# Minibinder edits against a bacterial macroglobulin domain-containing protein

The target was a bacterial macroglobulin domain-containing protein.

Target sequence: MRENWQKALIGLGLLMLFMGGCEPKQSGVKQLGNLMWGRYQEQIKLSREDAVAKYNYCPTGGCVVRLEEIEIKPQWVKPGDSIVLTTSYTILTPEKVAIPVTISREVRYQGQTVGQVKVTETRNPNGTWENQVNIQLPATAKPGTYSMLVTVTTGYGRAQKNVFVVF

Starting binder: NDDDDDKYNKKILKDLKQMVRDFKEDPEDVDEDQMAQLYKLMARLLRRSKGNPKRVEEIIKLIAELMELMAKAQQ

All structures and outcomes described here were computed, and none was measured in an experiment.

## Step 1

The binder's second helix was changed from Q to S at position 34, Q to K at 37 and L to W at 38. Predicted affinity decreased sharply, and no reliable pose emerged. All three original residues had packed against target F164, while Q34 hydrogen-bonded to target N162 and Q37 to the F164 backbone. Shorter S and bulkier W may have fitted this strand poorly.

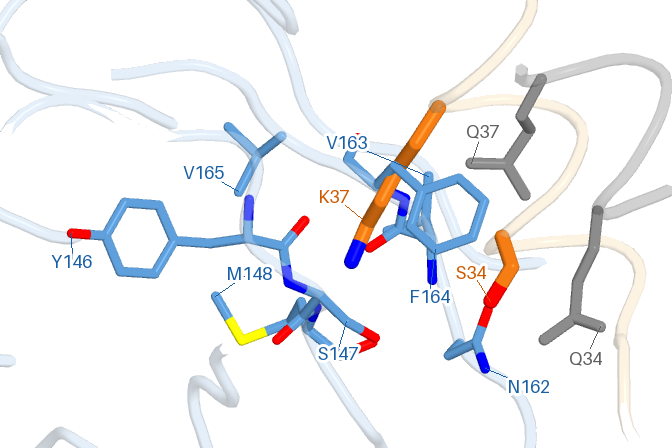
Edits Q to S at 34 and Q to K at 37, overlaid on the earlier pose near target N162, V163 and F164, with old side chains gray, new ones orange and target residues blue. Throughout, dashed lines are the polar contacts of just the one model drawn; the text goes by what most predictions agree on, which may be fewer bonds.

## Step 2

The first helix received Y to F at position 8, K to F at 11 and D to T at 15. The variant scored far below the starting design and could not be placed with confidence. Binder Y8 had hydrogen-bonded to target W76, K11 to target Y109, and D15 to both Y109 and the target T145 backbone. Phenylalanine side chains cannot form such bonds, which may have contributed.

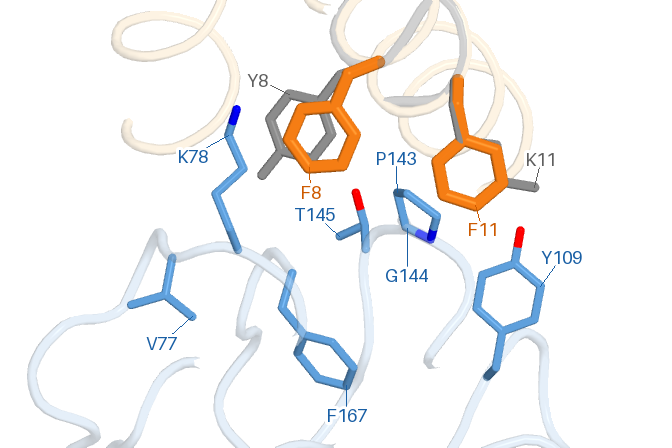
Edits Y to F at 8 and K to F at 11, overlaid on the earlier pose near target K78, Y109 and P143.

## Step 3

The edits were Y to M at position 8, K to N at 11 and Q to M at 37. The result was expected to be a much weaker binder. The pose shifted: binder M8 packed on target V166 instead of W76, K78 and P143, and N11 only grazed target P143. Binder M37 still lay against target F164 but lacked the backbone bond. All three positions lost their hydrogen bonds, suggesting that packing alone was insufficient.

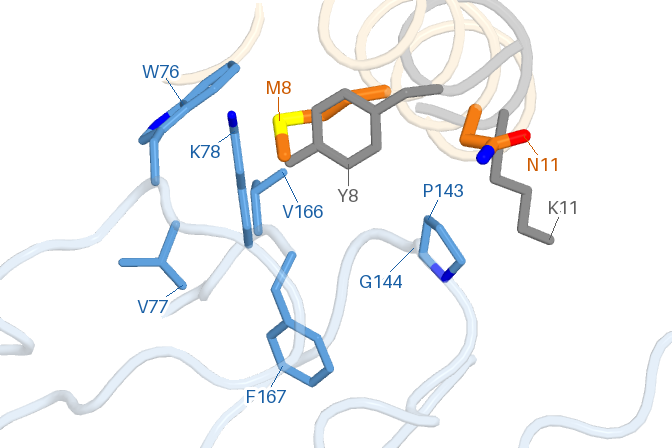
Edits Y to M at 8 and K to N at 11, with target W76, P143 and V166.

## Step 4

D to H at position 15 accompanied L to V at 41 and R to V at 44. The combination was predicted to be very harmful, leaving the binding mode uncertain. Binder L41 and R44, on the second helix, had both covered target W76, and L41 also reached target V166. Valine may have been too short, although replacing D15 could also explain the loss.

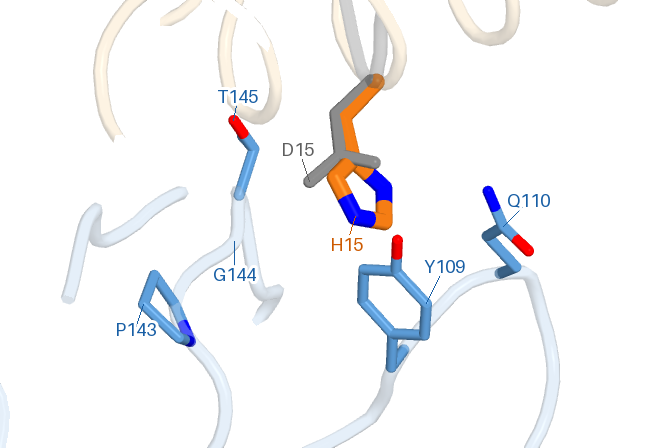
Edit D to H at 15, overlaid on the earlier pose near target Y109 and T145.

## Step 5

This step made D to L at position 26, Q to E at 34 and A to K at 36. Predicted affinity increased, and the variant became the best design so far. Binder E34 kept the hydrogen bond to target N162 and the packing on F164, and now packed on N162 too. Binder D33 gained contact with target K161, while K11 lost packing on target P143. Loop position 26 and helix position 36 had no consistent target contact. Glutamate, similar in length to glutamine, plausibly suited a site near a target lysine, but its effect was not isolated.

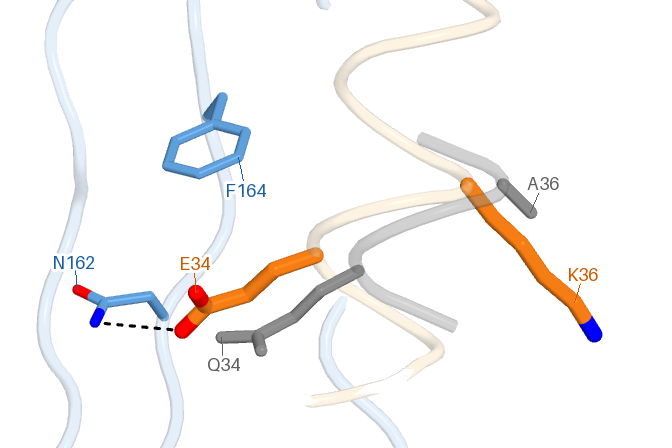
Edits Q to E at 34 and A to K at 36, with target N162 and F164.

## Step 6

R to D at position 21 and F to M at 23, in the first helix, were combined with V to A at loop position 30. The variant scored above the best design so far, and all three edits were carried forward. None of these positions made lasting contact with the target before or after, so their contacts did not explain the gain.

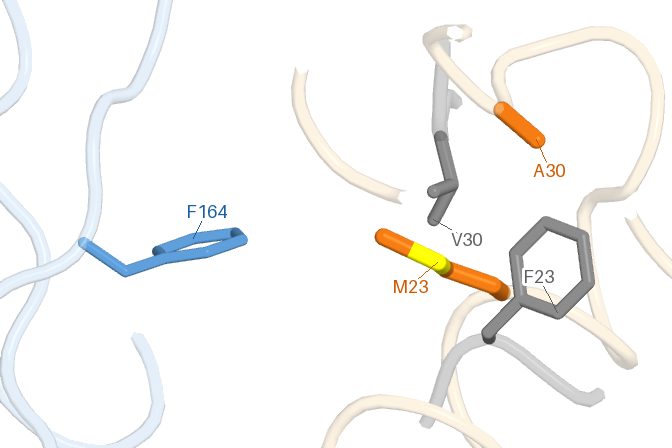
Edits F to M at 23 and V to A at 30, with target F164.

## Step 7

The edits were D to T at position 15, D to Y at 22 and E to L at 34. The design was predicted to bind far worse and adopted a different pose. Binder T15 met target W76 and V166 rather than Y109 and T145. Position 22, previously free, now packed on target T145 and F164 and hydrogen-bonded to target S147. Binder L34 lost the bond to target N162. The new contacts apparently did not compensate for the original polar ones.

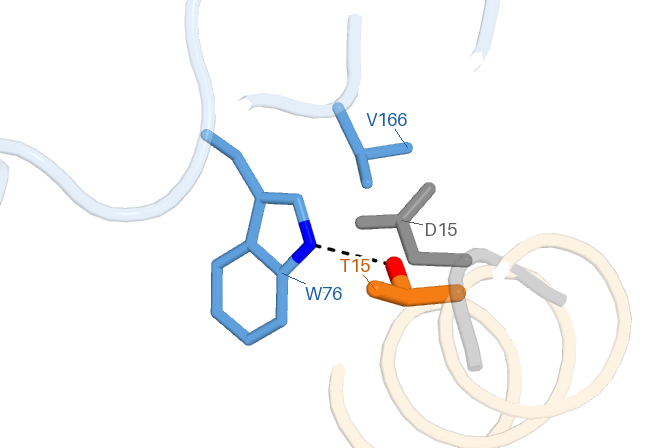
Edit D to T at 15, with target W76 and V166 and the earlier binder overlaid on the new pose.

## Step 8

D to I at position 15 came with R to I at 44 and N to S at 52. Predicted affinity fell steeply, with no dependable pose. Isoleucine could not reproduce the hydrogen bonds from binder D15 to target Y109 and T145, a plausible cause. Binder R44 had packed on target W76, whereas loop residue N52 had no stable target contact.

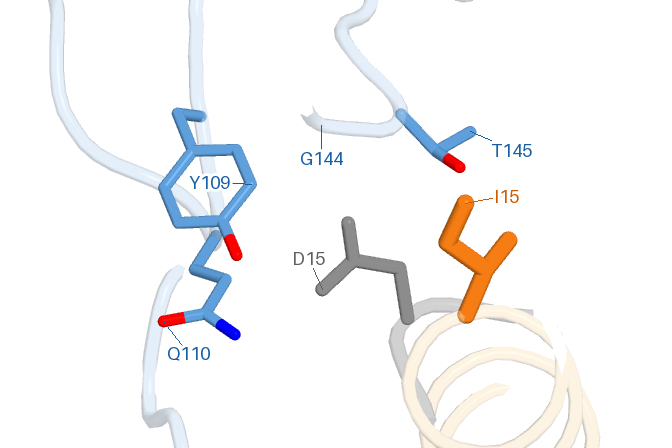
Edit D to I at 15, overlaid on the earlier pose near target Y109, G144 and T145.

## Step 9

The first helix was changed from D to T at position 15, L to F at 16 and E to L at 25. This was expected to be a far weaker binder, and its placement was unresolved. Binder L16 had only brushed target T145, and E25 had no persistent contact. Suspicion therefore fell on the loss of D15, although the larger F16 might have disturbed the binder's fold.

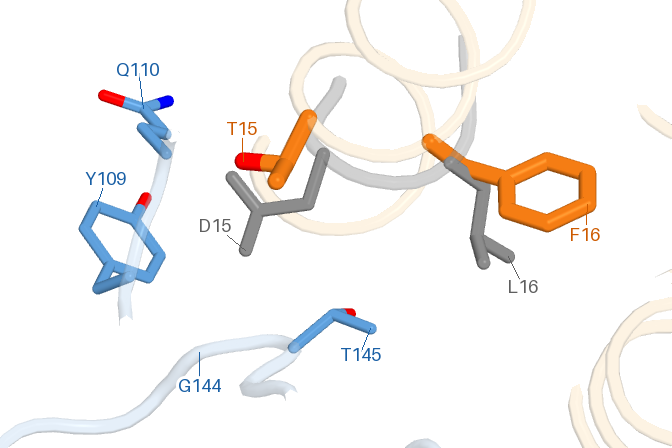
Edits D to T at 15 and L to F at 16, overlaid on the earlier pose near target Y109 and T145.

## Step 10

The edits were M to R at position 19, M to A at 35 and K to A at 50. Together they were predicted to be harmful. Binder M19, on the first helix, had packed on target T145 and F164, whereas R19 retained only F164. The other positions stayed clear of the target, but indirect effects of the alanines could not be excluded.

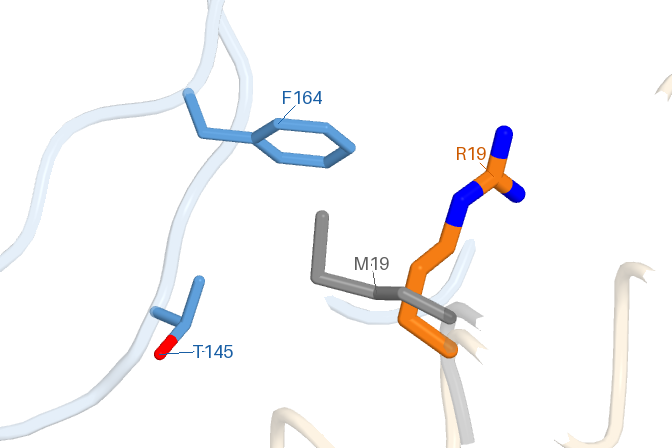
Edit M to R at 19, with target T145 and F164.

## Step 11

M to R at position 19 was paired with R to I at 44 and I to M at 63. The set was predicted to be harmless, scoring about level with the best design so far, and was not adopted. Binder R19 again packed on target F164 but now also hydrogen-bonded to target S147. Binder I44 preserved packing on target W76, and position 63 in the third helix remained outside the interface. Arginine at 19 was thus not always costly, and the apparent tolerance of I44 pointed to position 15 in step 8.

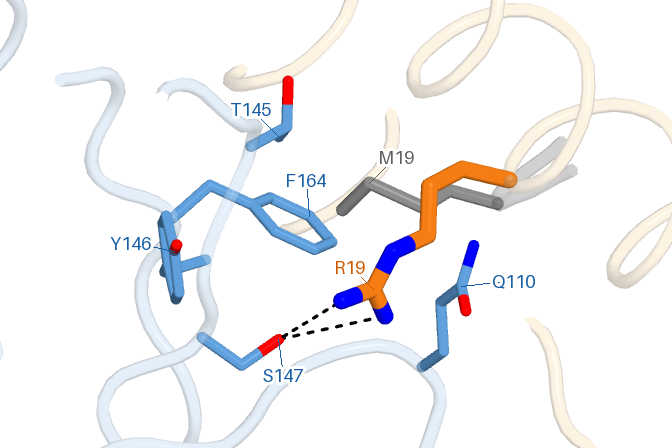
Edit M to R at 19, with target T145, S147 and F164.

## Step 12

This step made I to R at position 12, D to N at 15 and Q to I at 37. The variant scored far below the best design so far and yielded no trustworthy pose. Binder I12 had packed on target W76, G144 and V166, a largely nonpolar patch probably unsuited to a charge. Asparagine removed the charge at 15, and isoleucine could not replace the bonds from binder Q37 to target Q75 and the N162 and F164 backbone.

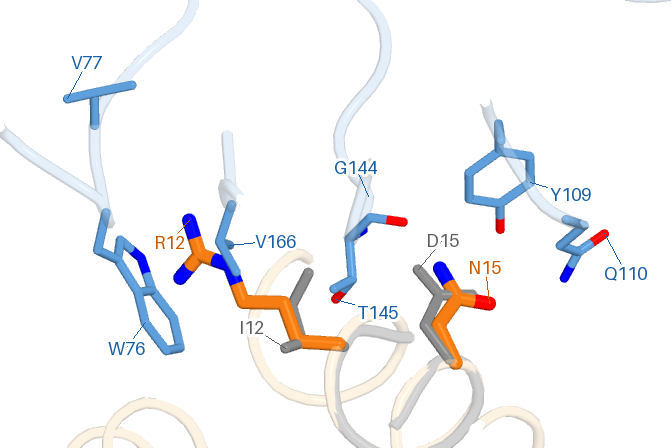
Edits I to R at 12 and D to N at 15, overlaid on the earlier pose near target W76, Y109, T145 and V166.

## Step 13

The edits were D to Q at position 15, E to D at 34 and L to Y at 38. Predicted affinity decreased greatly, and the pose was again uncertain. Binder Q15 was longer and neutral, D34 had less reach toward target N162, and Y38 added bulk where leucine had met target F164. Any of these could have spoiled the fit.

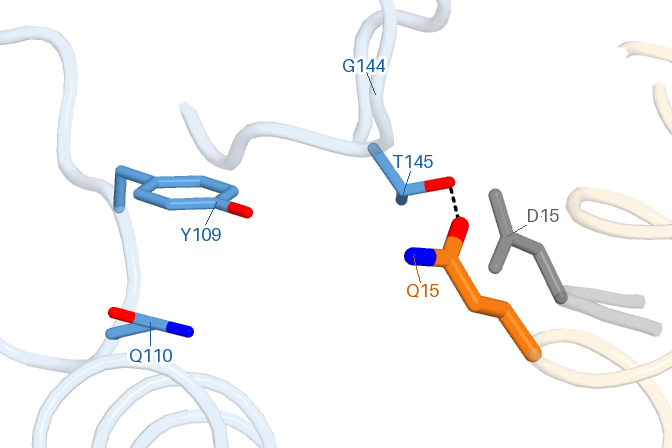
Edit D to Q at 15, with target Y109, Q110 and T145.

## Step 14

I to S at position 12 was combined with M to Y at 19 and G to K at 51. The design was predicted to bind worse. Binder S12 gave up the packing on target W76, G144 and V166, only skimming T145. Binder Y19 kept methionine's contacts and added hydrogen bonds to the target Q110 and T145 backbone, while loop position 51 stayed uninvolved. Elsewhere some packing was gained, but binder Y8, D33 and Q37 lost polar links to target W76, K161 and Q75, respectively. These losses, with the smaller side chain at 12, probably outweighed the gains.

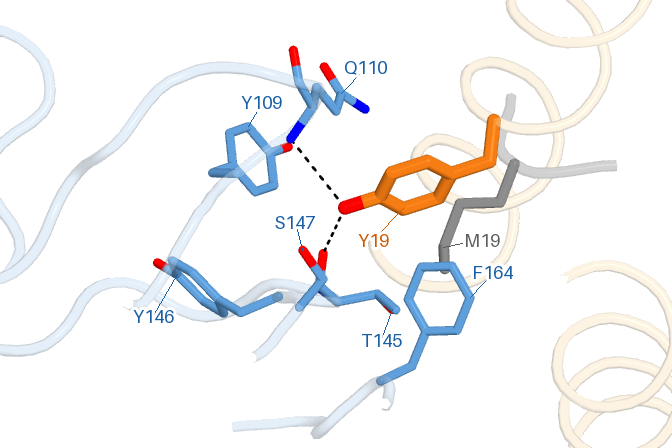
Edit M to Y at 19, with target Q110, T145 and F164.

## Step 15

The edits were K to R at position 11, L to I at 38 and L to I at 45. The variant was expected to be a weaker binder. Binder R11 still packed on target P143 and no longer sat close to the like-charged target K30, but it lost the bond to target Y109. Binder I38 and I45 kept their contacts with target F164 and W76, respectively. Binder D15 and L41 gained contacts, but Y8 lost its bond to target W76 and its packing on P143. Even conservative edits seemed able to unsettle the first helix.

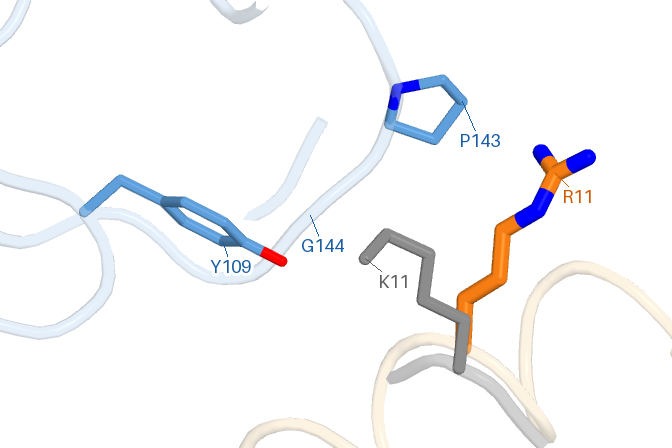
Edit K to R at 11, with target Y109, P143 and G144.

## The resulting design and the target's preferences

The best design overall came from step 6 and retained the edits of step 5. It was predicted to bind far better than the start, with a confidently modelled interface.

Final binder: NDDDDDKYNKKILKDLKQMVDDMKELPEDADEDEMKQLYKLMARLLRRSKGNPKRVEEIIKLIAELMELMAKAQQ

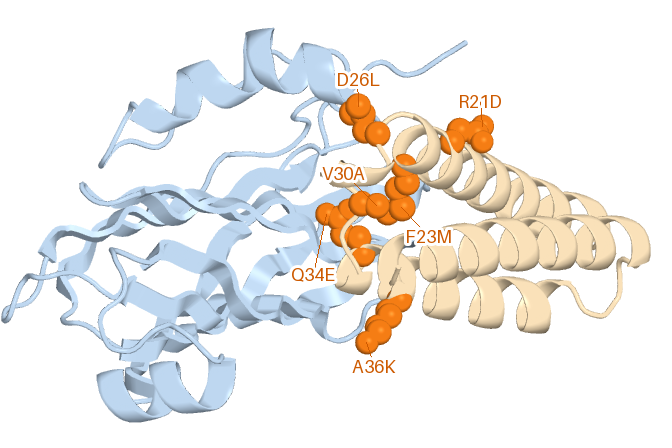
The final complex, with the target pale blue, the binder pale orange and side chains differing from the start as orange spheres.

The predictions favored two binder helices covering target W76 and F164, held in place by specific polar contacts. Because edits always came in groups, preferences at individual positions remained inferences.

On the first helix, they favored D15 against target Y109 and the T145 backbone. Every variant carrying T, H, I, N or Q there scored far lower. They also favored Y8 bonding to target W76, K11 reaching target Y109, and nonpolar I12 against target W76 and V166. Position 19 appeared more flexible, with M, R and Y all reaching target F164.

On the second helix, the predictions favored E34 at target N162, Q37 bonding to the strand backbone and L38 against target F164. Binder L41, R44, L45 and R48 covered target W76, with isoleucine apparently tolerated at 44. Acidic binder residues D31 and D33 formed salt bridges with target K161.

The changes to avoid were replacing D15, removing hydrogen-bonding groups at 8, 11, 34 or 37, placing small polar or charged residues at 12, and introducing aromatic bulk at 38. Both predicted gains left the main contacts largely intact and mostly changed positions outside the interface.